The target is a DUF3874 domain-containing protein from Hymenobacter.

Target sequence: MEVGLSLLAYRDEDLHVIFSPALDMFGYGHTDKEARTSFDETLEEFLRYTGNKGSLQNELARLGWKTAGRASNRTYKAPEFSRLLRQNDQLQDIVNHKEFRKYDRKVELPALA

Starting minibinder sequence: MTALEIAEEVLENGGKVEITPEDVKENGTRLTNGILLVLYVPFGVQSEEVEELAEEYRENSDDDEKQVEILKKLLKIVREAMQ

The two are predicted to dock like this:
């Protein structure tokens, strides 16, 4: 299934950073492209690892994700970005101190059983 | 004021907040980021115009009055999104 993921791009001195508050996940590089590639690789490893262990739903629940919809068409739902703004220290640091850009990315997640 | 407090103020006032050069000088990036949060989060606005205005704001850190003009353009986009 396809879900929307909010990402922040910002700089920490010379380092370009991509951050997903919903996944508590980072990518790094010396260019924006390298940081995005780093993030994509980290995300792919997360999905591979949790898929292999059958742990994706448990890991997402720990991160505050929920399931929504009817029994025949359940989907994952990320924590609301507004809730993360109030609760996530890293996100608060970014929005108060960093020059950032927010963009959304679609991510393919395994279907719920 | 934090960026989130600024965003809440902008939302509560329908994007009709008064911005002065002193506000820009005191709050800096928190001011643009607060307005951007309004555009990004409740309204889902991710346009080239918004990104270009944000960059222009950051490039004009030495010109408080220019920064005020840029923020007024961003606030206009907020008001348009509210309609």

All structures and effects on binding described here are a prediction model's plausible estimates, and none has been measured.

## Mutant 1: positions 37, 40 and 46

The binder receives methionine in place of Leu37, glutamate in place of Tyr40 and isoleucine in place of Gln46. In its third helix, Leu37 rests on the target's Leu85, Val95 and Phe100, and Tyr40 on Phe100 and Lys102; its loop residue Gln46 hydrogen-bonds to target Asp104. Predicted binding is far weaker than for the starting design. No reliable pose emerges, and the edits cannot be judged separately.

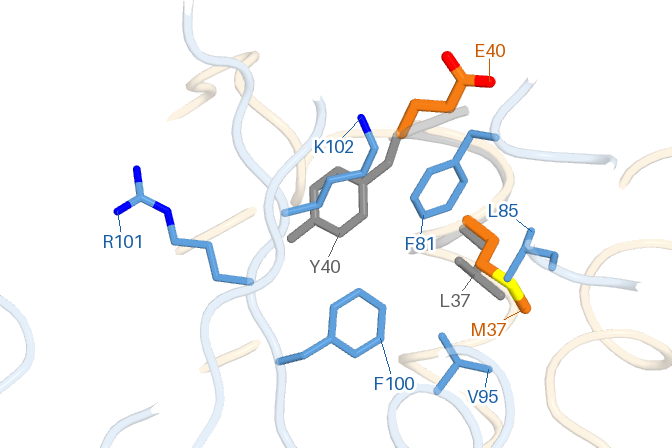
Methionine for Leu37 and glutamate for Tyr40, overlaid on the earlier pose near target Val95 and Phe100, with old side chains gray, new ones orange and target residues blue. Here and below, any dashes link polar atoms that lie close in one sampled model; the text goes by what most predictions agree on, which may be fewer bonds.

## Mutant 2: position 40

Glutamine in place of Tyr40 removes the ring lying against target Phe100 and Lys102. This mutant is predicted to bind much more weakly. Gln40 only grazes both residues, suggesting that a smaller, polar side chain cannot supply the packing needed in this setting.

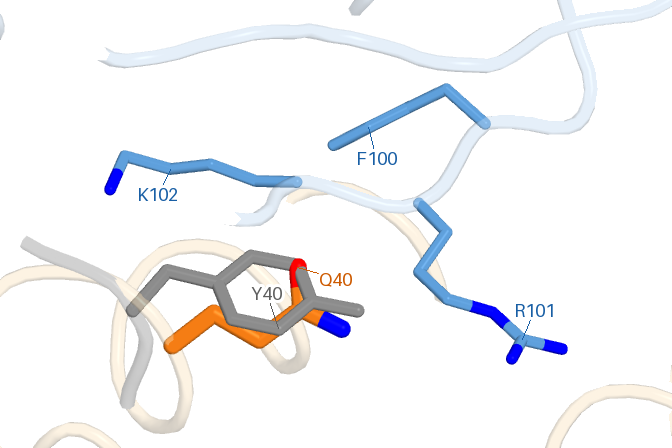
Glutamine for Tyr40, beside target Phe100 and Lys102.

## Mutant 3: positions 30, 40 and 46

Aspartate in place of Arg30, a third-helix residue touching target Asn96, accompanies methionine in place of Tyr40 and arginine in place of Gln46. The combination is far inferior by the score. The binder's placement becomes uncertain, leaving no contacts to show which edit is responsible.

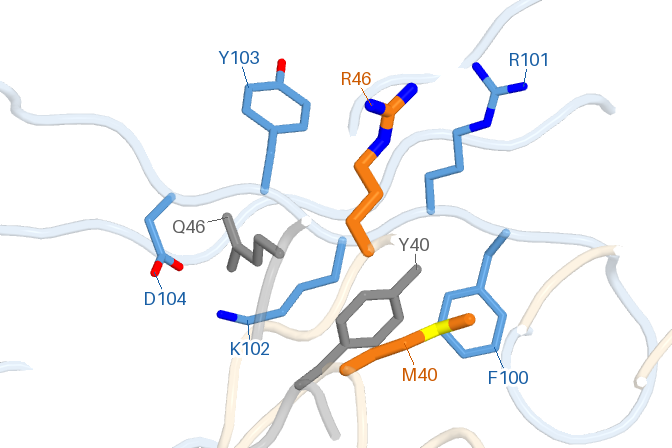
Methionine for Tyr40 and arginine for Gln46, along target Phe100 to Asp104.

## Mutant 4: position 33

Tryptophan stands in place of Asn33, which reaches from the third helix to hydrogen-bond with the target backbone at Val95 and Lys98 and to touch Phe100. The edit is predicted to be severely damaging. No convincing complex forms, probably because a bulky ring cannot reproduce the small amide's hydrogen bonds.

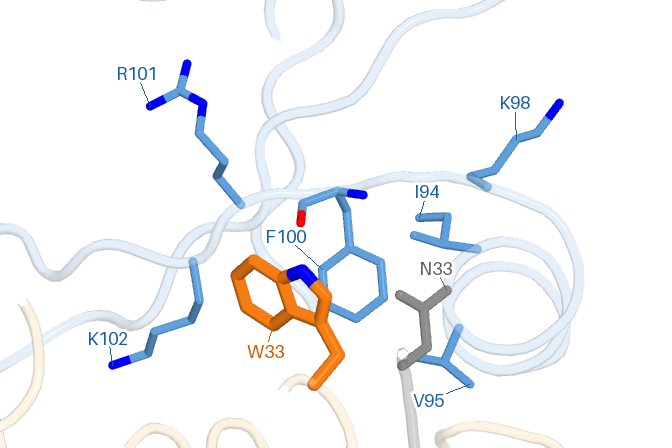
Tryptophan for Asn33, near target Val95, Lys98 and Phe100.

## Mutant 5: positions 40 and 46

Glutamate in place of Tyr40 and leucine in place of Gln46 alter the partners of target Phe100, Lys102 and Asp104. Predicted binding is much weaker. The pose is unresolved; a charge beside the target's phenyl ring and the loss of a hydrogen-bonding amide are both possible causes.

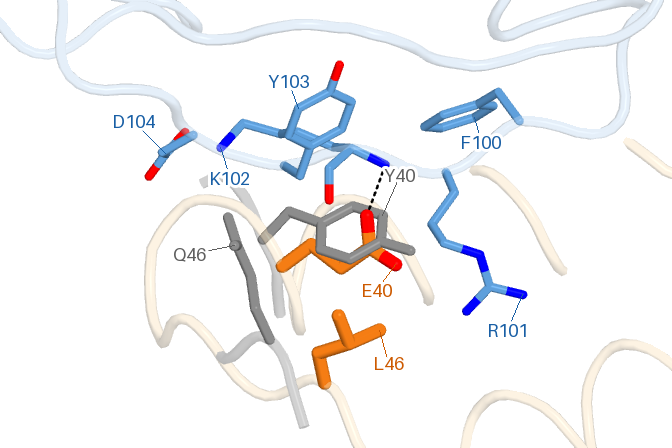
Glutamate for Tyr40 and leucine for Gln46, along target Phe100 to Asp104.

## Mutant 6: positions 30 and 37

This mutant has asparagine in place of Arg30, the neighbor of target Asn96, and phenylalanine in place of Leu37, which meets the target's hydrophobic Leu85, Val95 and Phe100. It is greatly inferior by the score. No dependable pose is found. The ring may crowd the patch, although the loss of arginine could also matter.

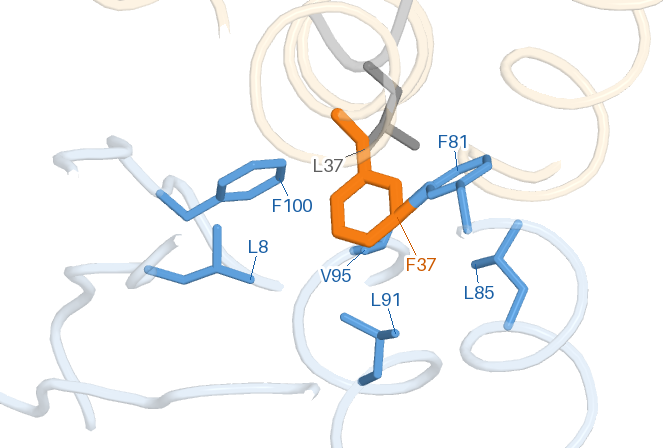
Phenylalanine for Leu37, among target Leu85, Val95 and Phe100.

## Mutant 7: positions 33, 37 and 46

Phenylalanine in place of Asn33, valine in place of Leu37 and histidine in place of Gln46 change the residues facing the target's backbone, hydrophobic patch and Asp104, respectively. Together they are predicted to be highly damaging. The binder cannot be placed reliably, and losing the Asn33 amide may be reason enough.

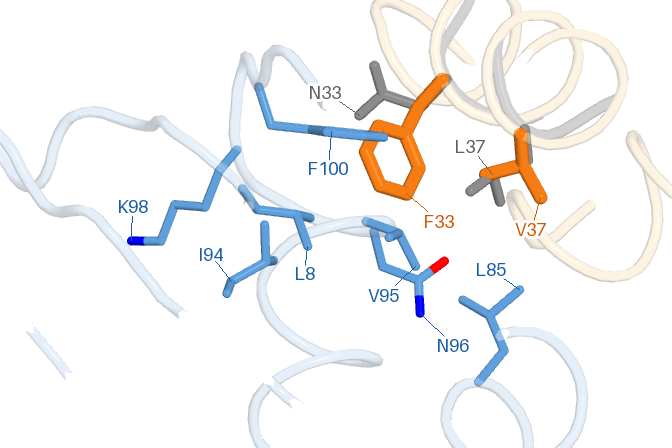
Phenylalanine for Asn33 and valine for Leu37, overlaid on the earlier pose near target Leu85, Val95 and Phe100.

## Mutant 8: positions 52 and 58

The fourth helix takes aspartate in place of Glu52, which has no steady target partner, and phenylalanine in place of Arg58, which touches target Glu99 and hydrogen-bonds to the Phe100 backbone. Predicted binding is stronger, and both edits are carried forward in the best design so far.

Phe58 lies against target Glu99 without the hydrogen bond, while Asp52 finds no lasting partner. Elsewhere, binder Leu4 now meets target Arg86, and binder Thr29 meets target His97. The binder may be seated better overall, but neither edit alone can be credited.

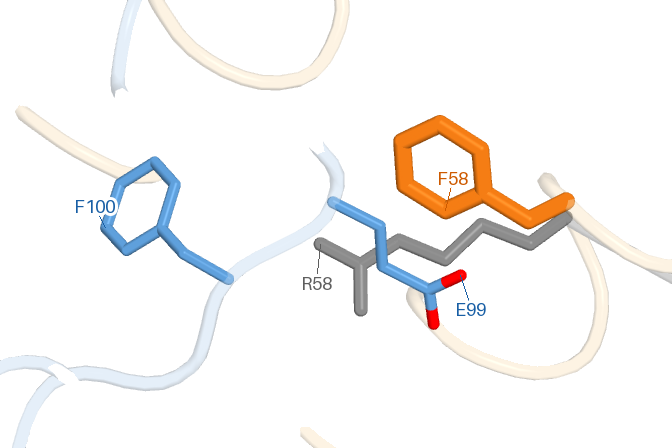
Phenylalanine for Arg58, beside target Glu99 and Phe100.

## Mutant 9: positions 30 and 51

The edits are glutamate in place of Arg30, which touches target Asn96 and now hydrogen-bonds to His97, and isoleucine in place of Glu51, a fourth-helix residue against target Arg101. The mutant is predicted to bind far more weakly than the best design so far. Its pose is uncertain, and either the charge reversal or the lost polarity at 51 could contribute.

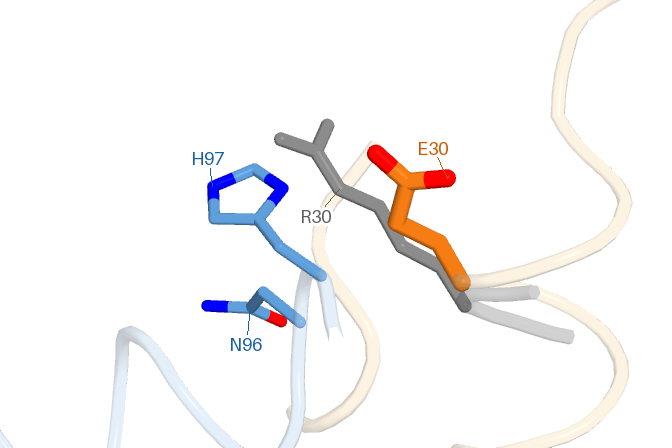
Glutamate for Arg30, near target Asn96 and His97.

## Mutant 10: position 30

Lysine in place of Arg30 puts a different positive group beside target Asn96 and His97. The edit is predicted to be tolerated, with little change, and is not kept. Lys30 touches target Asn96 but lacks the bond to His97, suggesting that this bond is dispensable when a long, basic side chain remains.

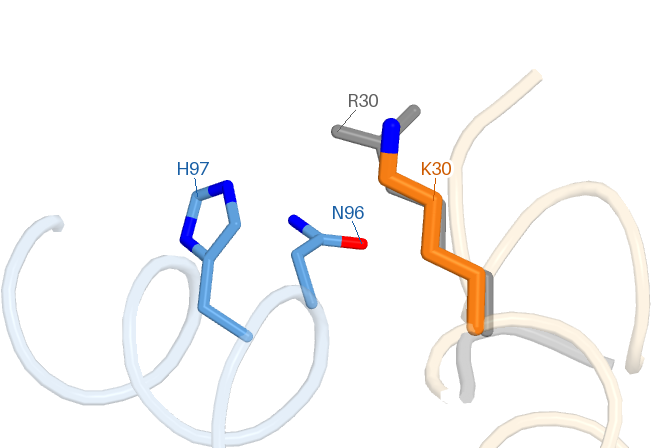
Lysine for Arg30, near target Asn96 and His97.

## Mutant 11: position 33

Aspartate in place of Asn33 turns the amide bonded to the target backbone into a carboxylate of similar size. Predicted binding is far weaker. No trustworthy pose remains. Aspartate's charged side chain cannot donate a hydrogen bond, so this site probably requires the amide's chemistry as well as its shape.

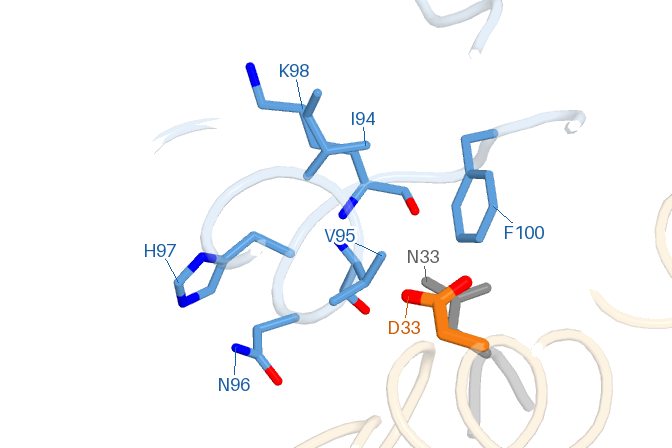
Aspartate for Asn33, overlaid on the earlier pose near target Val95 and Lys98.

## Mutant 12: position 55

Tyrosine goes in place of Glu55, a fourth-helix residue without a consistent target contact. The mutant is about equal by the score, and Glu55 stays. The ring merely brushes target Arg101, apparently too lightly to matter.

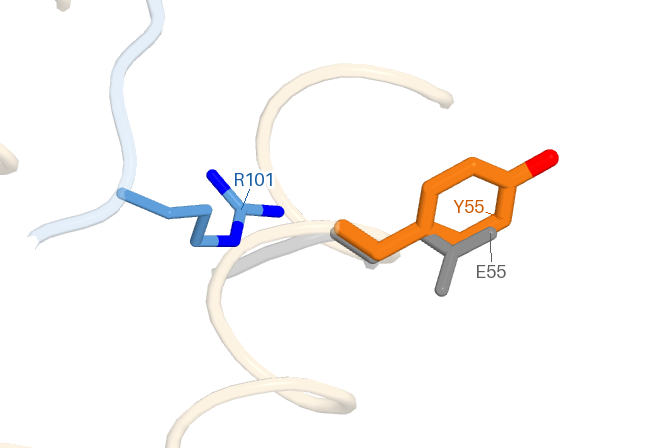
Tyrosine for Glu55, near target Arg101.

## Mutant 13: positions 40, 51 and 81

Glutamine in place of Tyr40 and glutamine in place of Glu51 come with lysine in place of Ala81. Tyr40 covers target Phe100 and Lys102, Glu51 touches target Arg101, and Ala81, in the fifth helix, has no steady partner. The set is predicted to be advantageous, and all three edits are carried forward.

Gln40 rests on target Lys102 and Gln51 on target Arg101, while Lys81 makes no regular contact. These contacts do not explain the gain. Since Gln40 alone is damaging in mutant 2, the accompanying or inherited edits presumably compensate.

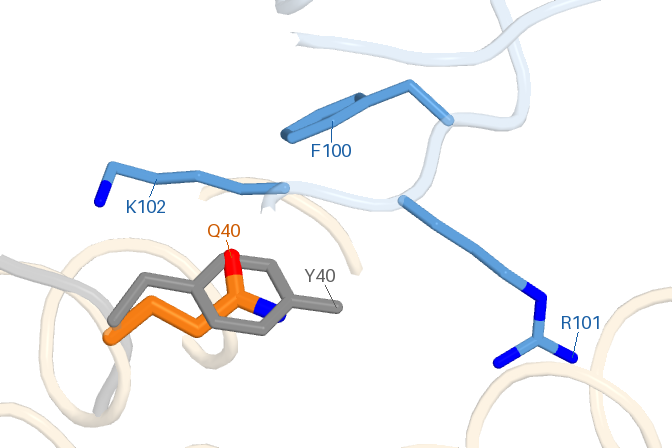
Glutamine for Tyr40, beside target Phe100, Arg101 and Lys102.

## Mutant 14: position 51

Glutamate in place of Gln51 restores the original charge at the position touching target Arg101. This mutant is predicted to bind much more weakly, so Gln51 stays. Glu51 loses steady contact with the target despite the opposite charge of Arg101. The neutral amide appears important in this background, perhaps because it sheds water more easily, although Glu51 does form a salt bridge in the starting design.

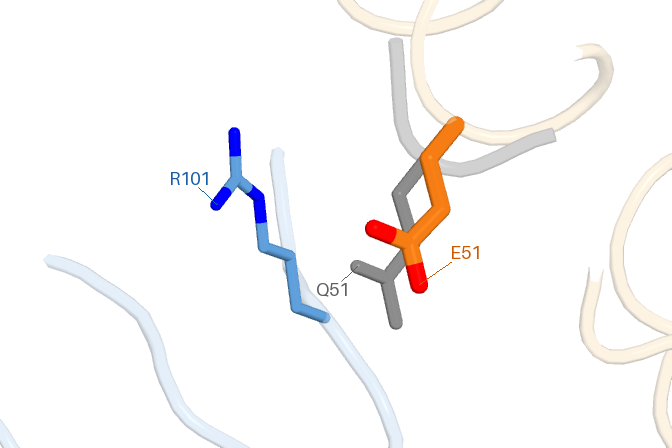
Glutamate for Gln51, near target Arg101.

## Mutant 15: position 40

Methionine in place of Gln40 makes the side chain against target Lys102 nonpolar. Predicted binding is stronger, and this becomes the best design so far.

Met40 reaches both target Phe100 and Lys102. Binder Gln46 now touches and hydrogen-bonds to that lysine, and binder Gln51 bonds to its backbone. A flexible hydrophobic chain likely restores the packing that tyrosine once supplied. The loss in mutant 3, which also carries Met40, may therefore reflect its other edits or its different background.

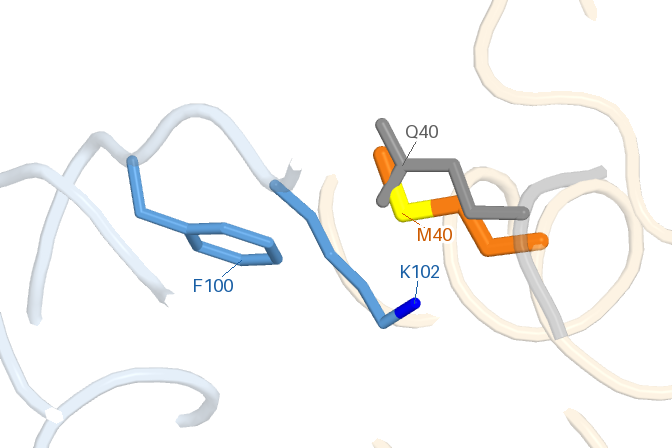
Methionine for Gln40, beside target Phe100 and Lys102.

## Mutant 16: positions 29 and 33

Tryptophan in place of Thr29, a third-helix residue against target His97 and Lys98, is paired with leucine in place of the backbone-bonding Asn33. By the score, the mutant is far inferior. It has no well-defined pose. Leucine's lack of polar atoms fits the other losses at 33, though tryptophan's bulk may contribute.

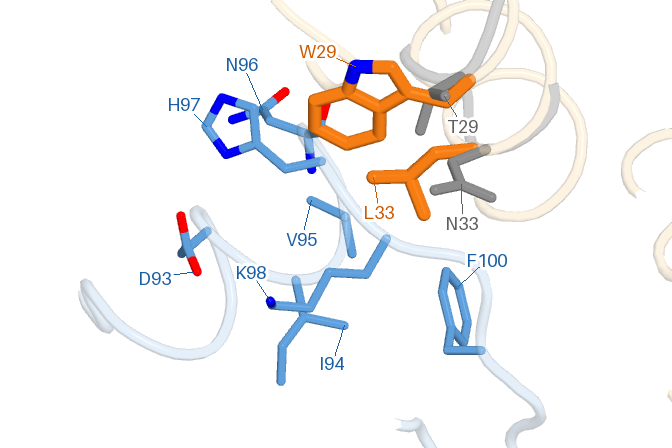
Leucine for Asn33 and tryptophan for Thr29, overlaid on the earlier pose near target Val95, His97 and Lys98.

## What the target asks of a binder

Mutant 15 is the best overall and is predicted to bind far more tightly than the starting design. It carries Met40, Gln51, Asp52, Phe58 and Lys81, and its interface is modelled with confidence.

Final sequence: MTALEIAEEVLENGGKVEITPEDVKENGTRLTNGILLVLMVPFGVQSEEVQDLAEEYFENSDDDEKQVEILKKLLKIVREKMQ

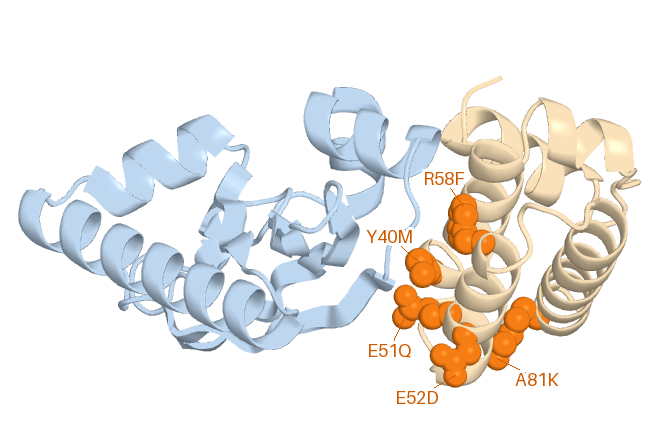
The final complex, with the target pale blue, the binder pale orange and side chains that differ from the start as orange spheres.

The predictions favor neutral amides that engage the target's backbone: Asn33 at target Val95 and Lys98, and Gln51 along the strand bearing target Arg101 and Lys102. They also favor hydrophobic packing from the third helix, with Leu37 on target Leu85 and Val95, Met40 on target Phe100 and Lys102, and the untested Val41 on target Phe81.

Around this core, binder position 30 accepts arginine or lysine, and Phe58 lies against target Glu99. Gln46 bonds to target Lys102, while Asp52 and Glu55 form salt bridges with target Arg101 in the final model.

The predictions argue most clearly against replacing Asn33, restoring glutamate at 51 in the later design, or choosing glutamine over methionine at 40. Replacements of Leu37 or Gln46, and acidic residues at 30 or 40, also fare poorly, but they appear only in combinations, so their individual costs remain uncertain.